Edits to a minibinder against flavin reductase

The target was flavin reductase (NADH) from Kitasatospora aureofaciens.

Target sequence: MPPEPLSLPLDLAPGLVDGDTFLSIMGALPTGVTVVTTLGPDGEPYGLTCSAACSVSKAPPLLLVCINRDSRVLKALLERGEFAVNVLRGGGESTSARFAAPVDDRFRDVRWEPGSAGGVPVMSADVVAHAECRVAAALDAGDHTIVIGAVVAGGPRPEVPSPLMYWRRSYARWPVEEDPRTAALTLAAEG

Starting binder sequence: MSRREVQDEFFDRLDKLIASYARENGYTTADELLDDDDFEDDLEELYEWFRENMKDDDADSFLSELDDMLGFYVSGVLLELQ

Predicted complex (target, then binder):
């Protein structure tokens, strides 16, 4: 049975910032970029871009993602009770933009494999790491749902050098000092 | 128009709108473009077109999800213009 979200009581006093101010504040916080993936009831893949992911606990291993309550991906995720977090690499900007568009066919021409723990999609390209999760809890909080995931499988992808970053609603890459010896060795190995 | 055709037309028009504002105003970041009040007005007109042309009741959910992700989408388009 999928867990039902708890509701946050939101009878809040006046004095909250407006939406533009809130977005300005949150845009100043640099993030990574992920694609959260799951399966629908007929086994079809679902996925959406998410920058609202963070570590919750090391023992047990928990993370969270925050997903718009209107999202079809959220509904599928909660019904399935399983999802993956695919952490994007630098150079994955087009993948990020693709999964930001709520079209029915987001996975057209996207390579993925069923995850080892529950068969949810794990993206084959543009990923520095992934986590396969079971839903442990969910909390409705305003216009988003906080989903706590227990990490049951996953890991880093070797030889992917840097993550995709997001700051002030713009993509960036982790600044990597280019070492001429490293660049020469990489070229020789590929040659 | 089918659901797929309405979605394809919406993104075609959205991409063109983004490109037009970026080219005409010299915008290189999504922040600049998304803070432009005239862009916001044109975007709302496009959202209204989408609501009127979508055959099912999912239009509001679609637009809510896209609006939440708009920074990622716009930034993707701006990168392709380079």
């Amino acid at each position: 049975m999928p867990p039902e979200p708890l509701s946050l009581p939101l009878d809040l006093a006046p004095g909250l910032v407006d939406g533009d101010t809130f977005l300005s504040i949150m845009g100043a916080l640099p993030t990574g970029v992920t694609v959260v993936t799951t399966l629908g009831p007929d086994g079809e893949p679902y996925g959406l871009t998410c920058s609202a992911a963070c570590s919750v606990s090391k023992a047990p291993p928990l993370l969270l993602v925050c997903i718009n309550r209107d999202s079809r991906v959220l509904k599928a995720l909660l019904e399935r009770g399983e999802f993956a977090v695919n952490v994007l690499r630098g150079g994955g900007e087009s993948t990020s933009a693709r999964f930001a568009a709520p079209v029915d066919d987001r996975f057209r021409d996207v390579r993925w494999e069923p995850g080892s723990a529950g068969g949810v999609p794990v993206m084959s390209a543009d990923v520095v790491a992934h986590a396969e999760c079971r839903v442990a809890a969910a909390l409705d909080a305003g216009d988003h749902t906080i989903v706590i995931g227990a990490v049951v499988a996953g890991g880093p992808r070797p030889e992917v050098p840097s993550p995709l970053m997001y700051w002030r609603r713009s993509y960036a890459r982790w600044p990597v000092e280019e070492d001429p010896r490293t660049a020469a060795l990489t070229l020789a190995a590929e040659g | 128009m089918s659901r797929r055709e309405v979605q394809d037309e919406f993104f075609d028009r959205l991409d063109k709108l983004i490109a037009s504002y970026a080219r005409e105003n010299g915008y290189t970041t999504a922040d600049e473009l998304l803070d432009d009040d005239d862009f916001e007005d044109d975007l709302e007109e496009l959202y209204e077109w989408f609501r009127e042309n979508m055959k099912d009741d999912d239009a509001d959910s679609f637009l809510s999800e896209l609006d939440d992700m708009l920074g990622f989408y716009v930034s993707g388009v701006l990168l392709e213009l380079q």

All structures and changes in binding described here were predicted by computation, not measured.

The first variant put asparagine in place of Met69 on binder helix 4, and predicted affinity rose. Methionine had rested against the target's Leu48, Thr49 and Ala100. Asparagine kept the Ala100 contact and hydrogen-bonded to the Thr49 backbone, which probably more than repaid the lost hydrophobic contact. Binder Glu65 also gained a hydrogen bond to target Ser71. This variant became the incumbent, the design to beat.

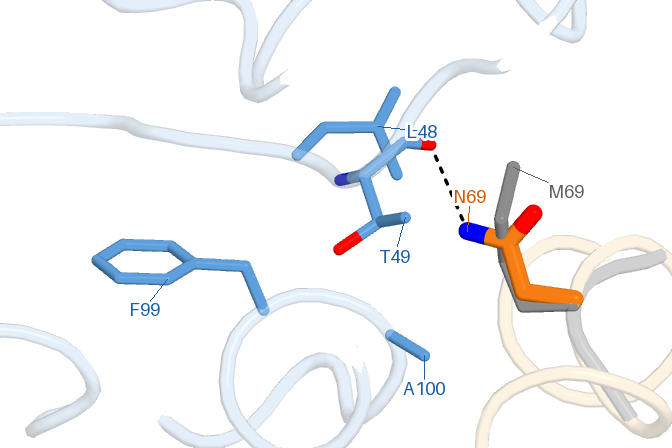
Asparagine (orange) in place of binder Met69 (gray), with target Leu48, Thr49, Phe99 and Ala100 in blue. Here and below, any dashes link polar atoms that lie close in one sampled model; the description keeps to bonds found in a majority of the models.

With tyrosine in place of Arg4 and glutamate in place of Gly71, computed binding went down, and the incumbent stayed. Tyrosine removed a repulsion with target Arg108 and touched Asp104, while glutamate formed a salt bridge with target Arg169. However, binder Phe72 lost its backbone hydrogen bond to target Tyr166 as Glu71 made one, and binder Leu34 and Leu79 lost contacts. These disturbances may have outweighed the gains.

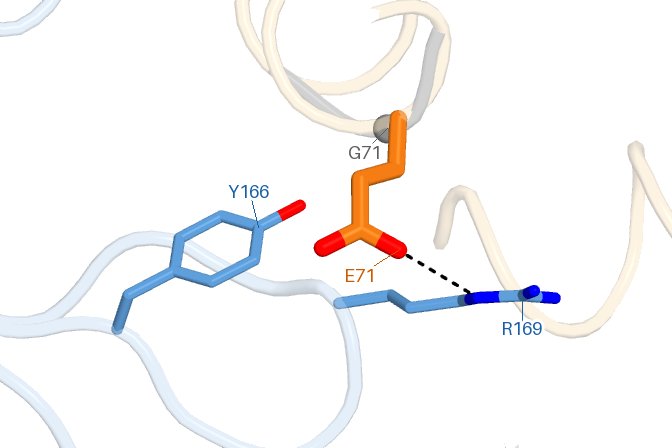
Glutamate in place of binder Gly71, beside target Tyr166 and Arg169.

Next came phenylalanine in place of Gln7 and alanine in place of both Asn69 and Ser75. The modelled interface deteriorated, and the edits were dropped. Phenylalanine lay against target Val103, but the alanines gave up hydrogen bonds to the target backbone at Thr49 and Arg169, and binder Glu65 lost its salt bridge to target Arg106. No single edit could be blamed.

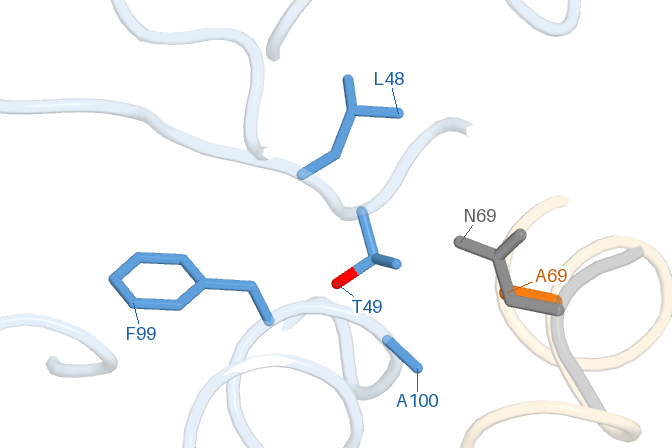
Alanine in place of binder Asn69, with target Leu48, Thr49 and Ala100.

Serine in place of Lys55, arginine in place of Asp60 and alanine in place of Ser75 sent computed binding up, giving a new incumbent. Loop position 55 made no lasting target contact before or after. Arg60 reached target Asp70, plausibly a better neighbour for a base than for an acid, and hydrogen bonding to that residue passed from binder Ser64 to Ser61. Ala75 still touched target Tyr171, so the serine's hydrogen bond appeared dispensable.

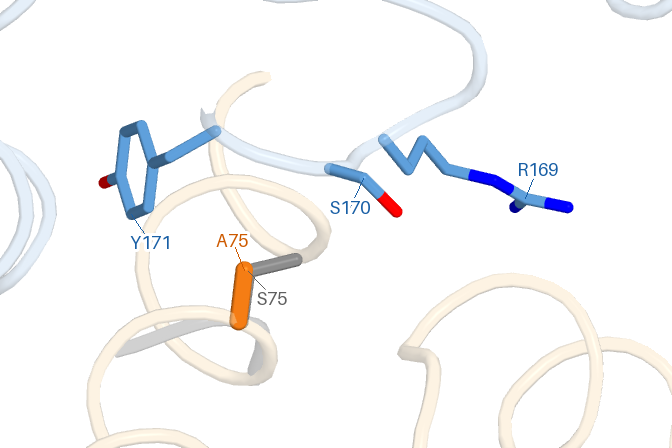
Alanine in place of binder Ser75, near target Arg169, Ser170 and Tyr171.

Methionine in place of Phe11, together with asparagine in place of Asp35, improved the modelled interface slightly, and both were carried forward. Methionine, on helix 1, held on to target Ala101 and Val103 but left Pro102, and position 35 lost its salt bridge to target Arg169. New contacts elsewhere may have compensated: binder Gln7 and Phe62 met target Val103, and binder Arg4 met target Asp105.

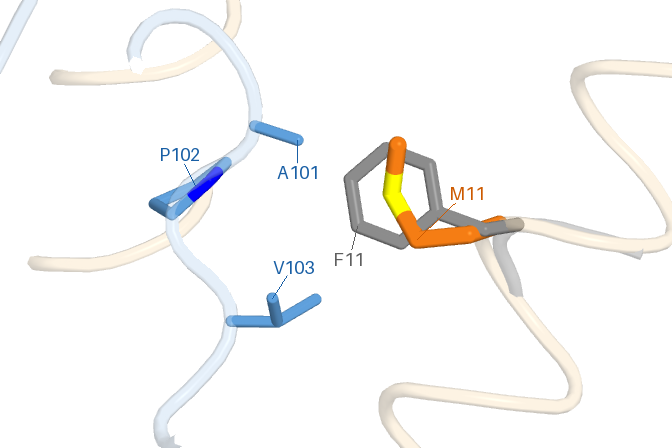
Methionine in place of binder Phe11, with target Ala101, Pro102 and Val103.

A variant with lysine in place of Arg4 and phenylalanine in place of Leu66 left predicted affinity about level and was not kept. Both residues largely repeated their predecessors' roles: lysine paired with target Asp105 while remaining near the like-charged Arg108, and phenylalanine covered target Pro102.

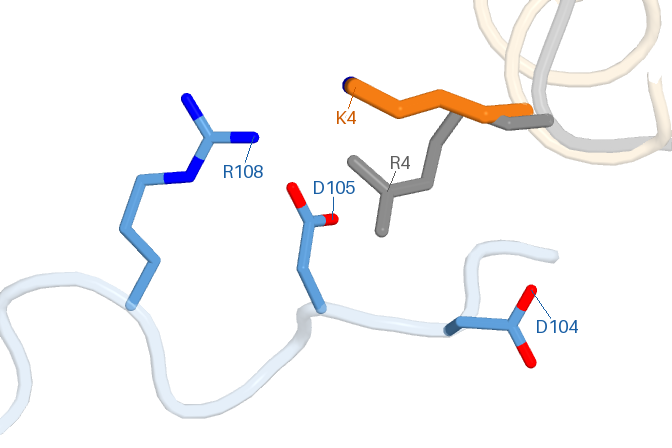
Lysine in place of binder Arg4, near target Asp104, Asp105 and Arg108.

When valine in place of Leu66 was tried alone, predicted affinity fell, so leucine stayed. Valine still touched target Pro102, although binder Arg4 lost its salt bridge to target Asp105. Being shorter and branched close to the backbone, valine may have filled the space and supported the helix less well than leucine or phenylalanine.

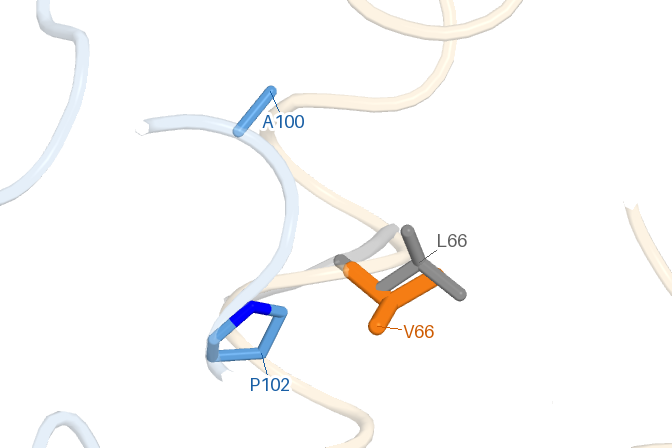
Valine in place of binder Leu66, beside target Ala100 and Pro102.

Tyrosine in place of Gly76 made no real difference to computed binding, and the incumbent stood. Glycine had only grazed the target, whereas the ring reached its Glu93, Ser94 and Ala97. The contacts did not explain why this extra coverage brought no benefit.

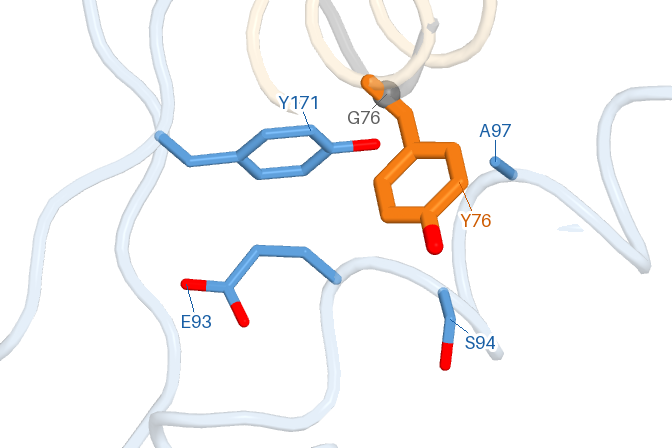
Tyrosine in place of binder Gly76, with target Glu93, Ser94, Ala97 and Tyr171.

The next variant combined asparagine in place of Arg3, tyrosine in place of Ser61 and leucine in place of Phe72. Computed binding went down, and it was discarded. Each edit removed something: Asn3 lost the salt bridge to target Asp104, and Tyr61 lost hydrogen bonds to the target backbone at Asp70 and Arg72. Leu72 remained against target Val33, Tyr166 and Tyr171 but no longer reached Thr49 or Ser51. Any of these losses could have mattered.

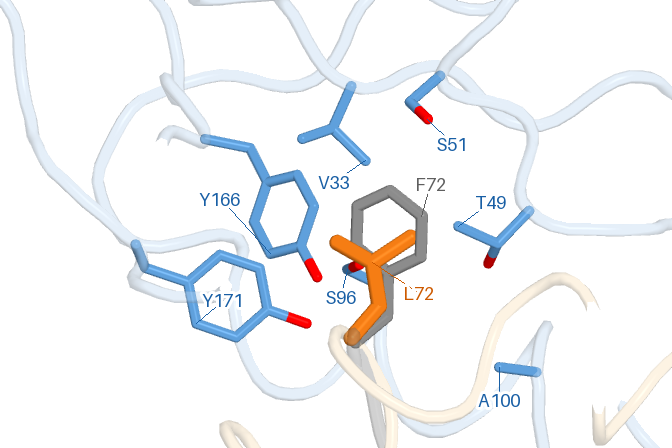
Leucine in place of binder Phe72, among target Val33, Thr49, Ser51, Tyr166 and Tyr171.

With lysine in place of Arg60 and leucine in place of Asn69, predicted affinity held roughly steady, and neither was adopted. Leucine exchanged the hydrogen bond to target Thr49 for hydrophobic contact with Leu48, while lysine added a salt bridge to target Asp70. Either the exchange was even or the two edits offset each other.

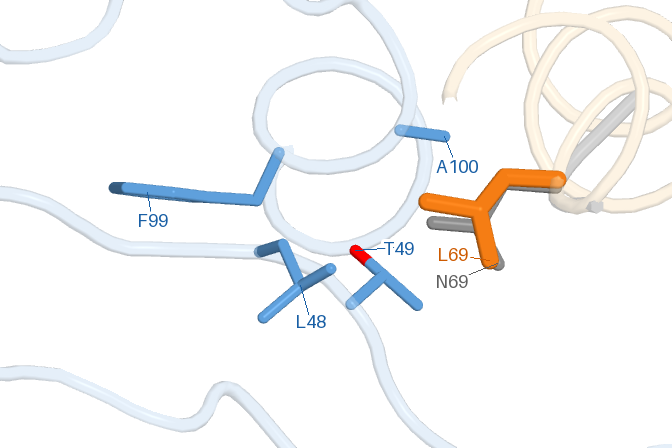
Leucine in place of binder Asn69, with target Leu48, Thr49 and Ala100.

Lysine in place of Arg60 was then paired with histidine in place of Gln7. The modelled interface deteriorated, leaving the incumbent unchanged. Lysine again bridged to target Asp70. Histidine hydrogen-bonded to target Pro102 and Asp104, but lacked glutamine's contact with Val103 and its bond to the Asp104 backbone. Binder Arg4 and Met11 also lost contacts, suggesting that helix 1 sat less well.

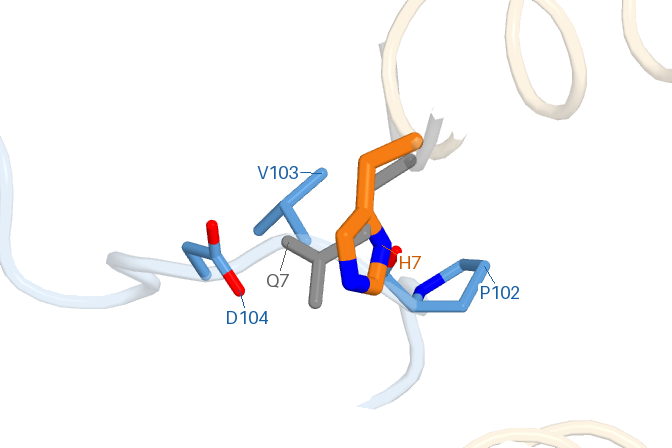
Histidine in place of binder Gln7, beside target Pro102, Val103 and Asp104.

Tryptophan in place of Phe72, on its own, made predicted affinity fall and was set aside. The larger ring kept most of phenylalanine's contacts and added target Cys50 and Ala100, but left Val33. Because the backbone hydrogen bonds to target Tyr166 and Tyr171 survived, the likelier problem was side-chain fit.

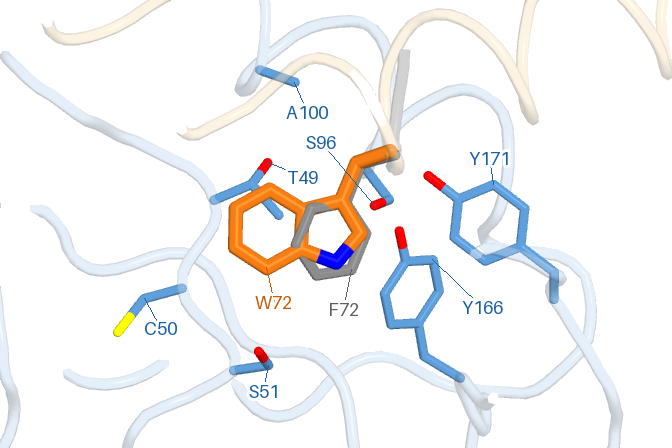
Tryptophan in place of binder Phe72, among target Cys50, Ala100, Tyr166 and Tyr171.

For lysine in place of Gln7, computed binding was essentially unchanged, and glutamine was retained. Lysine replaced the hydrogen bonds to target Asp104 with a salt bridge, but came near the target's positive Arg72, and binder Arg3 lost its own bridge to Asp104. In effect, one charge pair seemed to displace another.

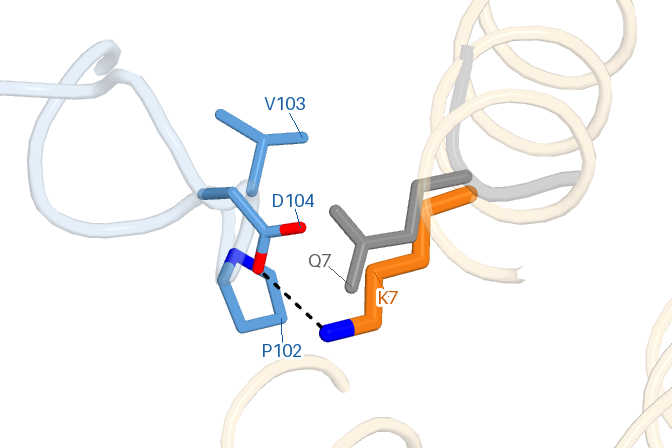
Lysine in place of binder Gln7, near target Pro102, Val103 and Asp104.

Valine in place of Phe62, arginine in place of Ser64 and tryptophan in place of Asn69 came together. Predicted affinity fell, and none was kept. Arg64, where serine had scarcely reached the target, formed a salt bridge with its Asp70. Trp69 preserved the hydrogen bond to target Thr49 but shifted from Ala100 to Leu48, Cys50 and Ser51, and Val62 lost target Val103. Bulk at 69 or thinner packing at 62 may have been responsible.

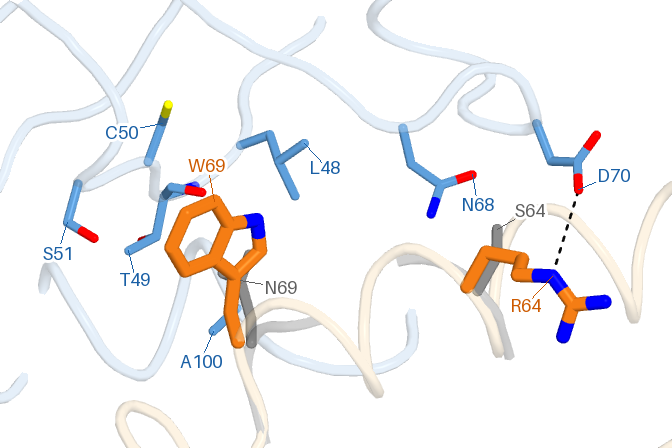
Tryptophan in place of binder Asn69 and arginine in place of Ser64, with target Thr49, Ser51, Asn68 and Asp70.

Glutamate in place of Asp58 and isoleucine in place of Leu79 left the modelled interface about as good as before, so the incumbent remained. Glutamate lost the salt bridge to target Arg72, while isoleucine kept target Glu93 and added Tyr171. The effects may have been small or may have cancelled.

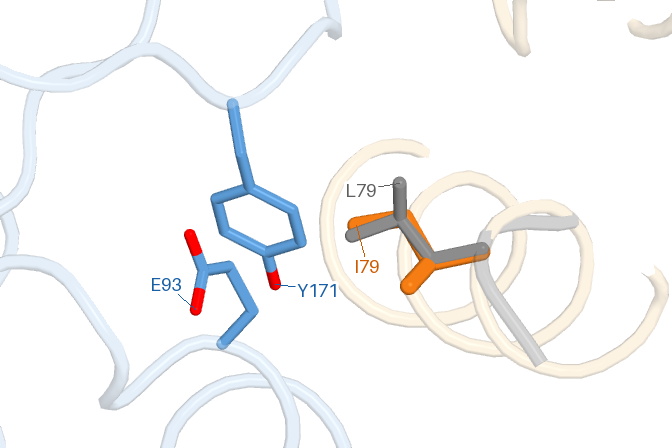
Isoleucine in place of binder Leu79, beside target Glu93 and Tyr171.

The best design overall was the fifth variant, carrying Met11, Asn35, Ser55, Arg60, Asn69 and Ala75. Its computed binding was far better than that of the starting design, and its interface was predicted with confidence.

Final binder sequence: MSRREVQDEFMDRLDKLIASYARENGYTTADELLNDDDFEDDLEELYEWFRENMSDDDARSFLSELDDNLGFYVAGVLLELQ

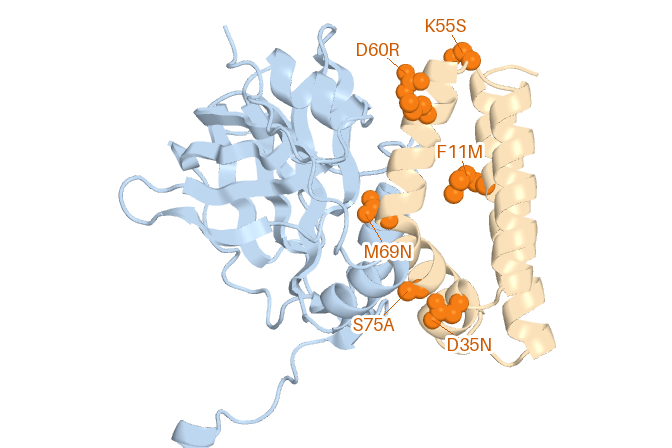
The final complex, with the target pale blue, the binder pale orange and side chains that differ from the start as orange spheres.

Taken together, the predictions favored an interface built on binder helix 4. Phenylalanine was preferred at 72, spanning target Val33, Thr49, Ser51, Tyr166 and Tyr171. At 69, a compact asparagine bonded to the target's Thr49 backbone beat methionine, though leucine was tolerated alongside another edit. The target's Ala101 to Val103 loop appeared to suit sizeable hydrophobic side chains, supplied by binder Met11, Phe62, Leu66 and Tyr73.

Around that core, the favored design used polar partners: binder Arg3, Arg4 and Gln7 for target Asp104 and Asp105, binder Arg60 and Ser61 for target Asp70, binder Glu65 for target Ser71 and Arg106, and binder Asp31 for target Arg169. Alanine sufficed at 75. The clearest things to avoid were tryptophan at 72 and valine at 66, each of which lowered predicted affinity alone. Leucine at 72, alanine or tryptophan at 69, glutamate at 71 and rings at 7 were disfavored only in combinations. Simply adding bulk or salt bridges did not reliably raise computed binding.